Client: This site on a Paenibacillus oxidoreductase is mostly helical, with a few charges among greasy and aromatic side chains. How can a minibinder cover that surface and still accommodate its polar groups?

The target is: MKNQRDGSNQISSILEYCEKKEDLLHRRLSVIINELWDVPGVRTELLTEIEDLYISKGAIYCSVAYEHGIKEGARNSKKSC

The starting binder is: MSEEAVEALRRIMDRILERLERMFEKYAEKAGEAIAYFYAEVLEVIKENVKSELMSIIERLLNS

Here is the predicted structure of the unmutated complex.
Amino acid sequence: MKNQRDGSNQISSILEYCEKKEDLLHRRLSVIINELWDVPGVRTELLTEIEDLYISKGAIYCSVAYEHGIKEGARNSKKSC
Amino acid sequence: MSEEAVEALRRIMDRILERLERMFEKYAEKAGEAIAYFYAEVLEVIKENVKSELMSIIERLLNS
């Protein structure tokens, strides 16, 4: 009744947490993308801001994955060390 | 007009994906092999999100 695959459930939990943490970045991306639709031509400042926001989202996900991996490593080491 | 915007979006998409891969690669090297699979799974989700969202914009430009 408790035969869950720990790795899969942990990954889903990490991703869900990251999505909630990045909500403000997602909203700002939506605003900038809408401005892209309203402005004729190619606007370098909007493209640069889009890139910067996606990199910021990646940094959040990367940081959360690192912290979670450290916690899992500590739990496993407690058993071995 | 639309062609220029599509090319610019493709360029930043490729750059974003490459930068994310390098960022995760650095963390994976520090974290060690035991937890590298967390990084690979999370990286794939981010790459798919970036790709899906930017390709949706590109598709709209190609149809406009």
């Amino acid at each position: 009744m408790k035969n869950q695959r720990d790795g899969s459930n942990q990954i889903s939990s990490i991703l869900e947490y990251c999505e909630k943490k990045e909500d403000l970045l997602h909203r700002r991306l939506s605003v900038i993308i809408n401005e892209l639709w309203d402005v004729p031509g190619v606007r370098t400042e909007l493209l640069t801001e889009i890139e910067d926001l996606y990199i910021s989202k990646g940094a959040i996900y990367c940081s959360v994955a690192y912290e979670h991996g450290i916690k899992e490593g500590a739990r496993n080491s407690k058993k071995s060390c | 007009m639309s062609e220029e915007a599509v090319e610019a979006l493709r360029r930043i998409m490729d750059r974003i994906l490459e930068r994310l891969e390098r960022m995760f690669e650095k963390y994976a090297e520090k974290a060690g092999e035991a937890i590298a699979y967390f990084y690979a799974e999370v990286l794939e989700v981010i790459k798919e999100n970036v790709k899906s969202e930017l390709m949706s914009i590109i598709e709209r430009l190609l149809n406009s």

Consultant: The binder sets two helices against it, offering mainly hydrophobic side chains, while its R15 and R19 form salt bridges with target E51. All structures and outcomes here are computational estimates, with nothing measured.

Client: What happens with I16K+R19M+V45F+L54W? Binder I16 touches target E51 and Y54, R19 meets target E51 and I55, V45 meets target L15, and L54 meets target Y54.

Consultant: Predicted affinity is far lower, with no reliable placement of the binder. Losing a salt bridge, adding charge at a packed position or introducing large rings could each be responsible.

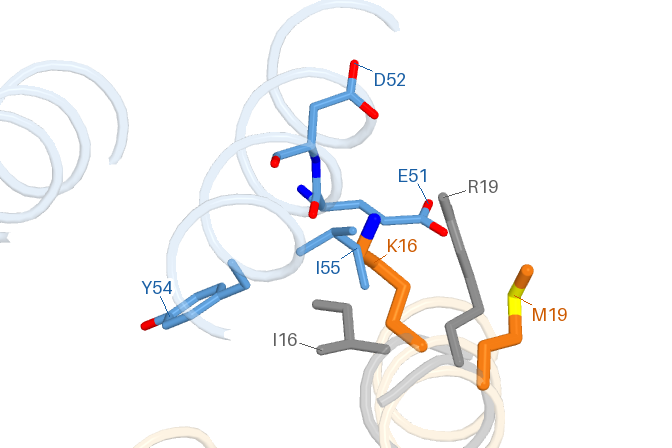
I16K and R19M are overlaid on the starting pose near target E51, Y54 and I55, with old side chains gray, new ones orange and target residues blue. Here and below, any dashes link polar atoms that lie close in one sampled model; the text goes by what most predictions agree on, which may be fewer bonds.

Client: And I12F+I16L+M23A+E41Q? Binder I12 contacts target L47 and I50, I16 target E51 and Y54, M23 target A59 and C62, and E41 target I11.

Consultant: This also gives much lower predicted affinity and an uncertain pose. Phenylalanine may crowd its neighbors while alanine leaves a gap, but the effects cannot be separated.

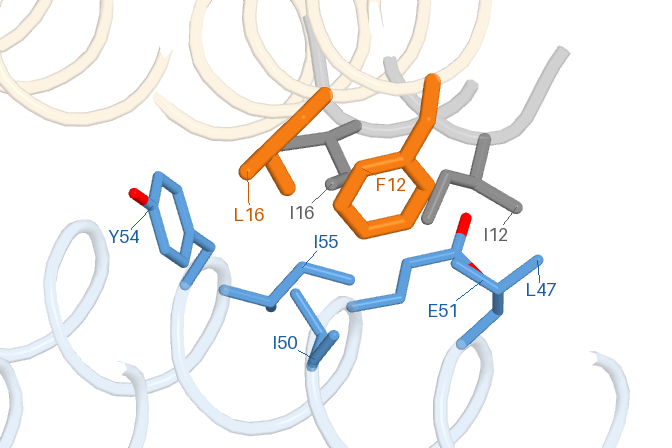
I12F and I16L appear with target L47, I50, E51, Y54 and I55.

Client: What about I16F alone, at that contact with target E51 and Y54?

Consultant: Predicted affinity drops sharply, and no dependable complex emerges. This single change is enough, which suggests a space fitted to isoleucine's shape rather than to any hydrophobic group.

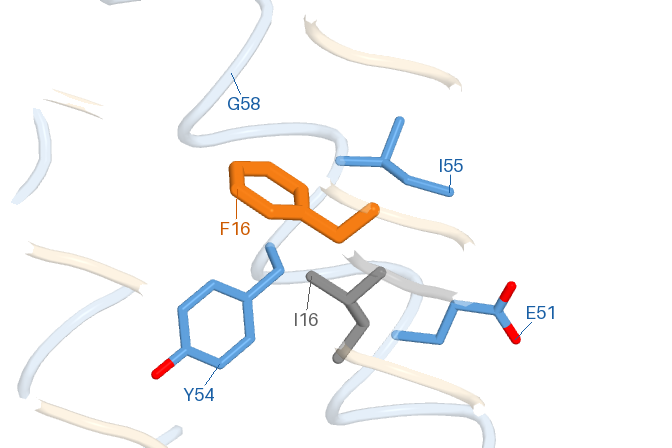
I16F is shown among target E51, Y54, I55 and G58.

Client: How does I12F+V50T+L54N fare? Binder I12 lies against target L47 and I50, and both V50 and L54 against target Y54.

Consultant: Its predicted affinity is far lower, with the pose unresolved. Polar groups may cover the target's tyrosine ring poorly, though I12F could also be the cause.

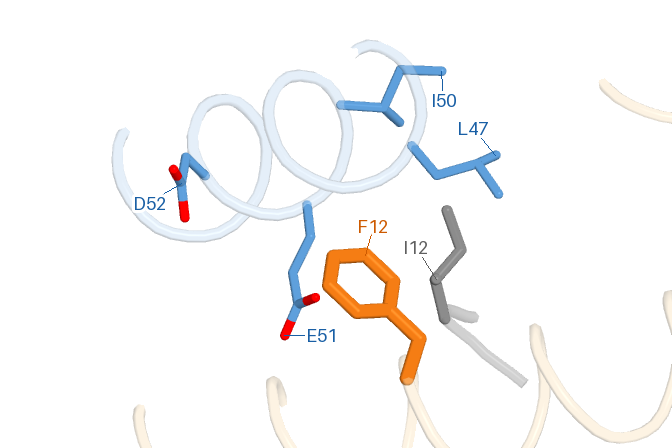
I12F is overlaid on the starting pose beside target L47, I50 and E51.

Client: Consider R15Y+I16V+E41V+V45F. Binder R15 pairs with target E51, I16 touches target E51 and Y54, and E41 and V45 touch target I11 and L15, respectively.

Consultant: Again predicted affinity is much lower and the placement doubtful. Tyrosine cannot preserve the salt bridge and valine shortens the side chain at binder position 16, so there are several suspects.

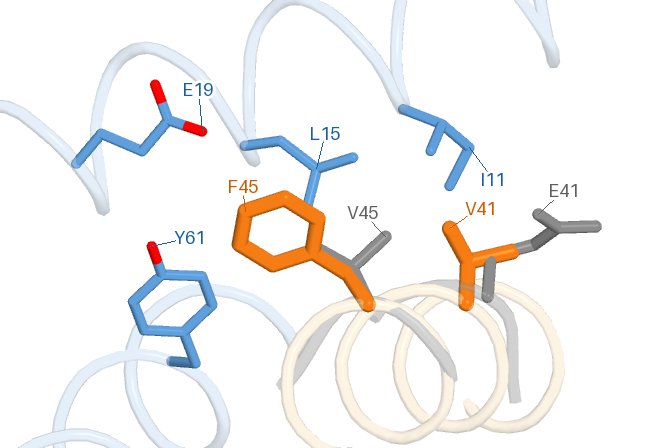
V45F and E41V are overlaid on the starting pose near target I11, L15 and Y61.

Client: What of M23R+F24Y+V42Q? Binder M23 meets target A59 and C62, F24 target Y61 and C62, and V42 target L15, Y61 and A65.

Consultant: Predicted affinity is far lower, without a trustworthy pose. Each change adds polarity against a largely nonpolar patch, where shedding water probably costs more than it returns.

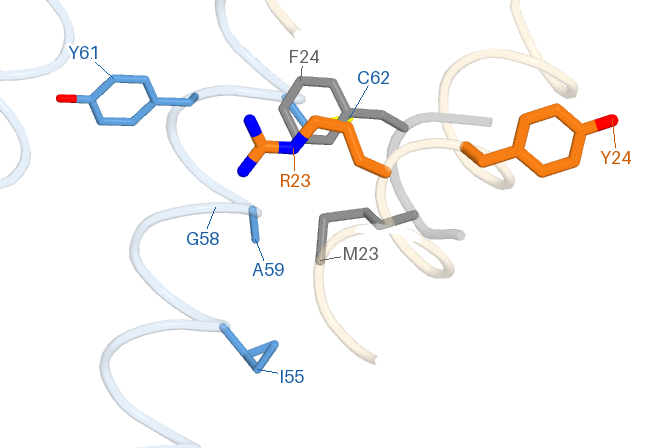
F24Y and M23R are overlaid on the starting pose near target A59, Y61 and C62.

Client: And I35L, in the binder's loop, where isoleucine touches target G69?

Consultant: Predicted affinity is about the same, so the starting binder remains the working design. Leucine keeps that contact, and packing shifts somewhat elsewhere. The loop seems forgiving about side-chain shape.

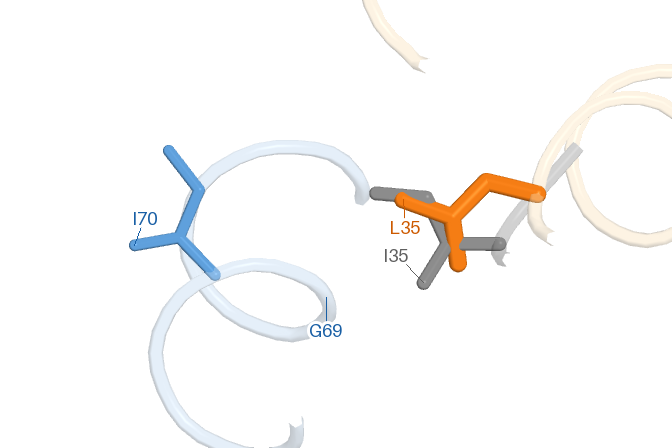
I35L is shown beside target G69 and I70.

Client: What about I35M+Y39F+E41K? Binder I35 contacts target G69, Y39 target A65 and Y66, and E41 target I11.

Consultant: Predicted affinity is essentially unchanged, and the variant is not kept. Each replacement retains those partners. Since even a charge reversal is tolerated, binder position 41 may touch target I11 mainly through its carbon stem.

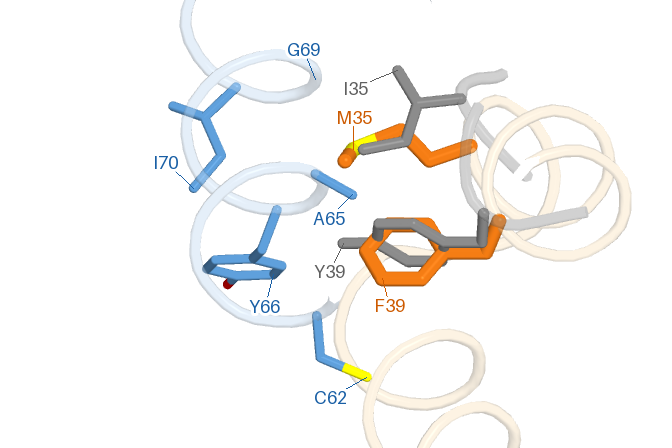
Y39F and I35M appear with target C62, A65, Y66, G69 and I70.

Client: How about E53T? Binder E53 rests against target Y54 and hydrogen-bonds to it.

Consultant: Predicted affinity is higher, and this becomes the working design. Threonine touches target I33 instead, perhaps because a small side chain with a methyl group suits that greasy neighbor better than a carboxylate. Other contacts shift too: binder A5 reaches target V42, and binder F24 trades target Y61 for G58.

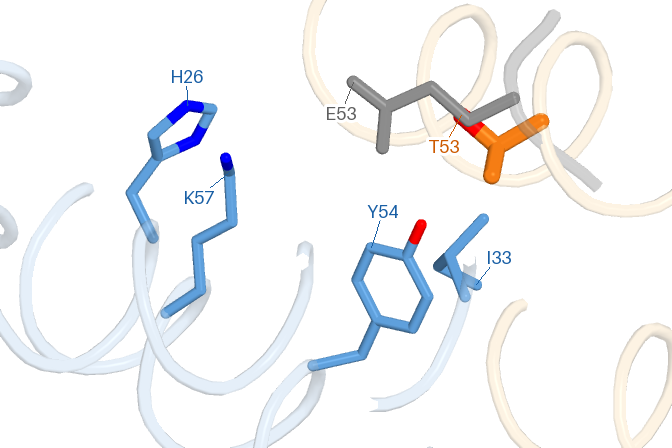
E53T is shown with target H26, I33, Y54 and K57.

Client: From there, what does A5D+I12L+L61V do? Binder A5 touches target V42, I12 touches target L47, and L61 only grazes target P40.

Consultant: It makes predicted affinity much lower and leaves the pose uncertain. Aspartate beside the target's nonpolar valine is a plausible liability, though it is not tested alone.

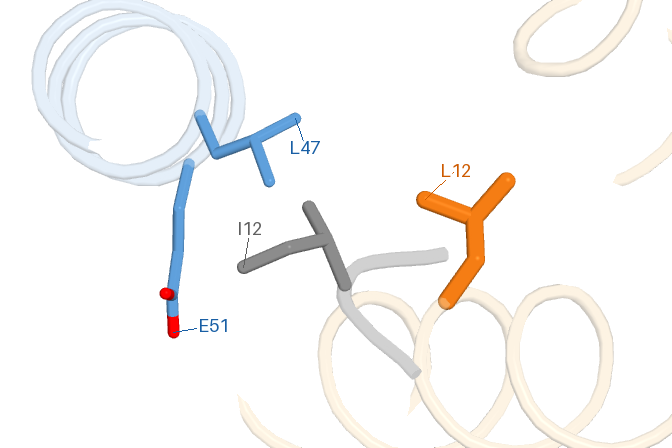
I12L is overlaid on the working design's pose near target L47 and E51.

Client: And A5V+L20Q+F24H? Binder A5 meets target V42, L20 target I55, and F24 target G58 and C62.

Consultant: Predicted affinity falls a long way, with no convincing complex. Glutamine and histidine probably make the hydrophobic face of the binder's first helix too polar, and valine may also crowd position 5.

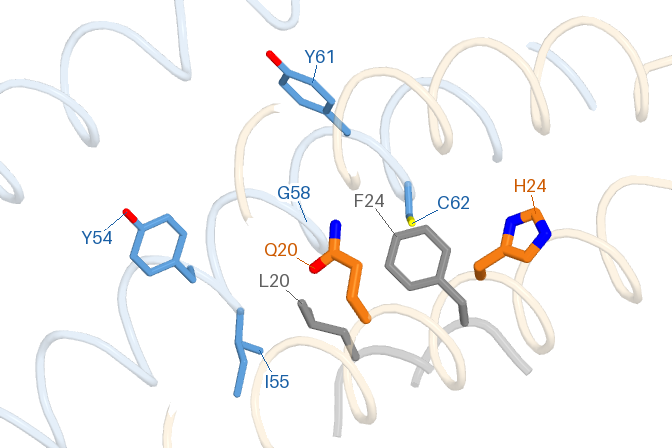
L20Q and F24H appear among target Y54, I55, G58, Y61 and C62.

Client: What happens with F38I+Y39F+N49E? Binder F38 now contacts target Q10, I14 and G69. Binder Y39 lies against target C62, A65 and Y66, hydrogen-bonding to the C62 backbone, and binder N49 brushes target Y54 and K57.

Consultant: This variant has higher predicted affinity, so all three changes carry forward. Binder I38 touches target Q10 and I11, while F39 keeps its packing without the hydrogen bond. Binder E49 leans on target Y54 and forms a salt bridge with target K57. That charge pairing is an attractive explanation, but the gain belongs to the set.

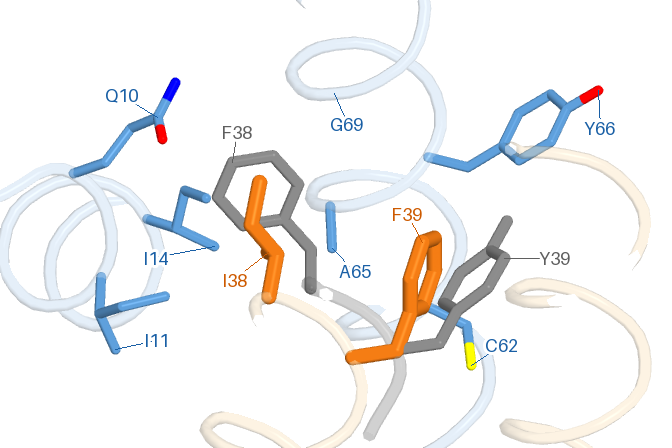
F38I and Y39F are shown with target Q10, I11, I14, C62, A65, Y66 and G69.

Client: What about E41P, where the binder's glutamate touches target I11?

Consultant: Predicted affinity is far lower, and the binder has no reliable pose. Lysine is tolerated here in an earlier variant, so lost charge is an unlikely reason. Proline lacks a backbone amide hydrogen and probably distorts the second helix.

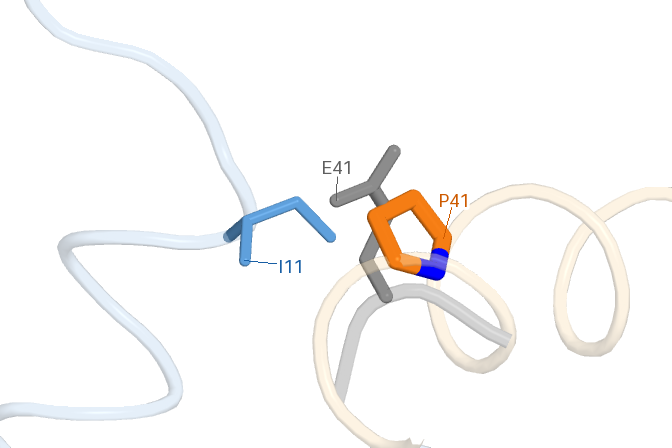
E41P is overlaid on the working design's pose beside target I11.

Client: How does I12L+Y27W+V42L+R60K fare? Binder I12 touches target L47, Y27 target C62 and Y66, and V42 target Y61. Binder R60 rests on target W37 and hydrogen-bonds to its backbone.

Consultant: Predicted affinity is higher, making this the working design. Binder L12 adds target E51, W27 adds target S63, and L42 adds target I14 and L15, while K60 preserves the arginine's interactions. The larger side chains at 27 and 42 may fill spare room, though neither is isolated. With I12L accommodated here, A5D or L61V looks likelier to explain that earlier loss.

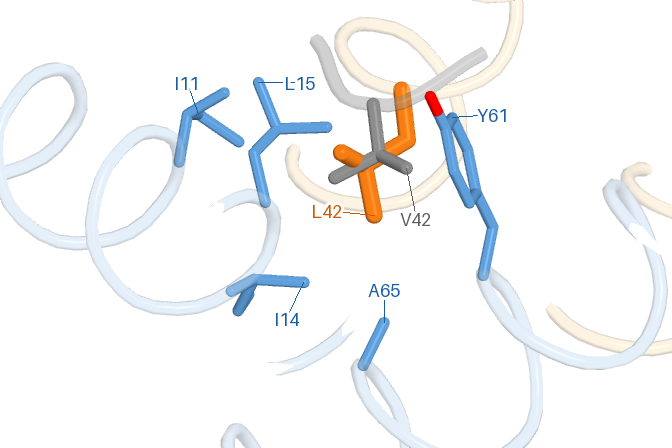
V42L is shown among target I11, I14, L15, Y61 and A65.

Client: And I16K+R19V+F39I? Binder I16 meets target E51 and Y54, R19 pairs with target E51 and touches I55, and F39 covers target C62, A65 and Y66.

Consultant: The result is much lower predicted affinity and a doubtful pose. Lysine near the target's glutamate evidently does not compensate for removing the isoleucine, a salt bridge and an aromatic ring together.

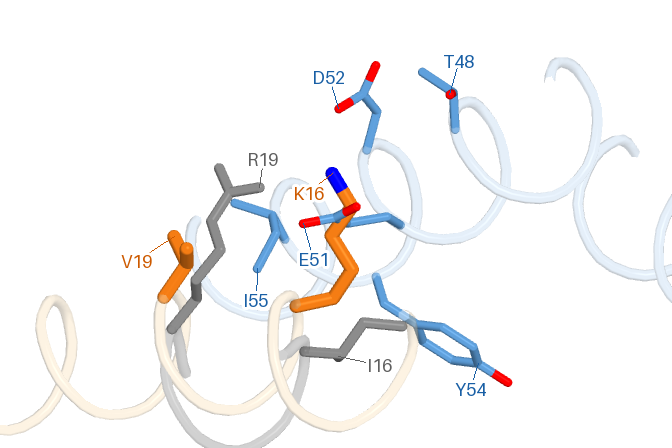
I16K and R19V are overlaid on the working design's pose near target E51, Y54 and I55.

Client: What of A5L+L20I+E49R+I57L? Binder A5 touches target V42, L20 target I55, and I57 target L36, while E49 meets target Y54 and pairs with K57.

Consultant: Predicted affinity is far lower, with the placement unresolved. Arginine would turn attraction to target K57 into repulsion, although the reshaped hydrophobic contacts may matter too.

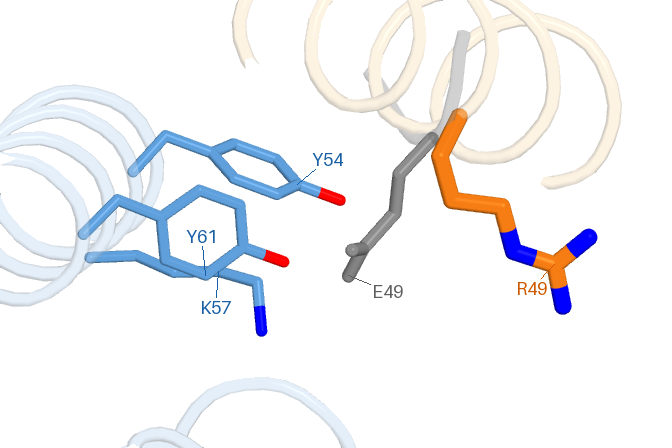
E49R is overlaid on the working design's pose near target Y54, K57 and Y61.

Client: And A5L+A8K+L20M+E41Q? Binder A5 contacts target V42, A8 skims target L47, L20 meets target I55, and E41 meets target I11.

Consultant: Here too predicted affinity is much lower, with no dependable pose. Long side chains may not fit where the alanines sit. Every variant replacing binder A5 or L20 loses ground, but always with other changes present.

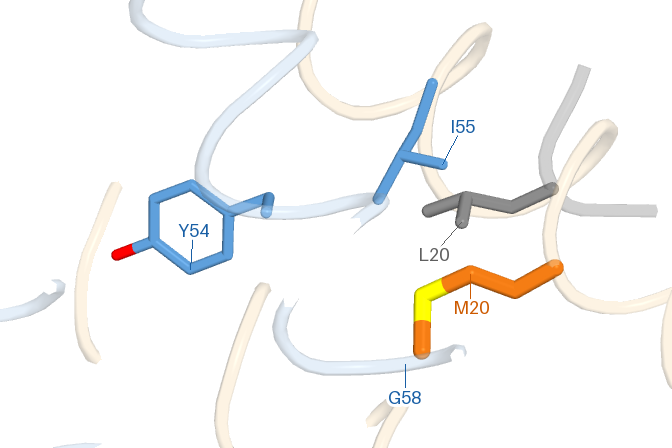
L20M appears beside target Y54, I55 and G58.

Client: Which design comes out best overall?

Consultant: The one carrying I12L+Y27W+F38I+Y39F+V42L+N49E+E53T+R60K. Its predicted affinity is far higher than the starting binder's, and its interface is modelled with confidence.

Its sequence is: MSEEAVEALRRLMDRILERLERMFEKWAEKAGEAIAYIFAELLEVIKEEVKSTLMSIIEKLLNS

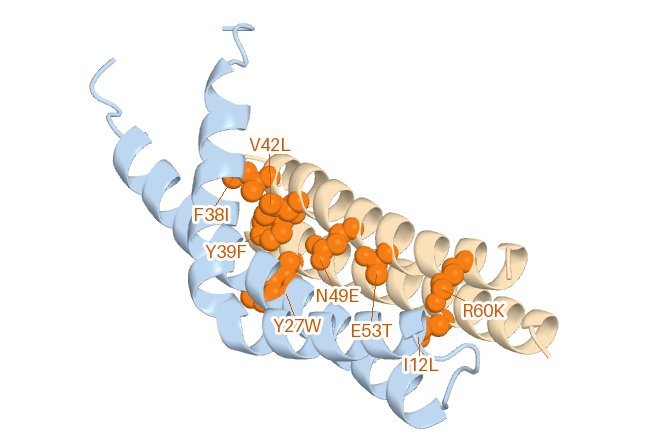
The whole final complex shows the target in pale blue, the binder in pale orange and the side chains that differ from the start as orange spheres.

Client: So what does this target want from a binder?

Consultant: The predictions favor a closely fitted hydrophobic face along the target helix from L47 to Y66. On the binder, that means leucine at 12 and 20, isoleucine at 16, methionine at 23, and aromatic rings at 24, 27 and 39. Aliphatic side chains at binder positions 38, 42 and 45 cover target I11, I14 and L15, and valine at 50 covers target Y54.

They also favor matching charges: binder R15 and R19 for target E51, and binder E49 for target K57. Threonine suits binder position 53, where the final model has it touching target I33 and hydrogen-bonding to target Y54. Binder positions 35 and 41 allow some variety.

The clearest things to avoid on the binder are phenylalanine at 16 and proline at 41. Less certainly, since the evidence comes from combined changes, the predictions disfavor polar groups on the hydrophobic face, broken salt bridges, rings at 12 or 45, and anything larger than alanine at 5.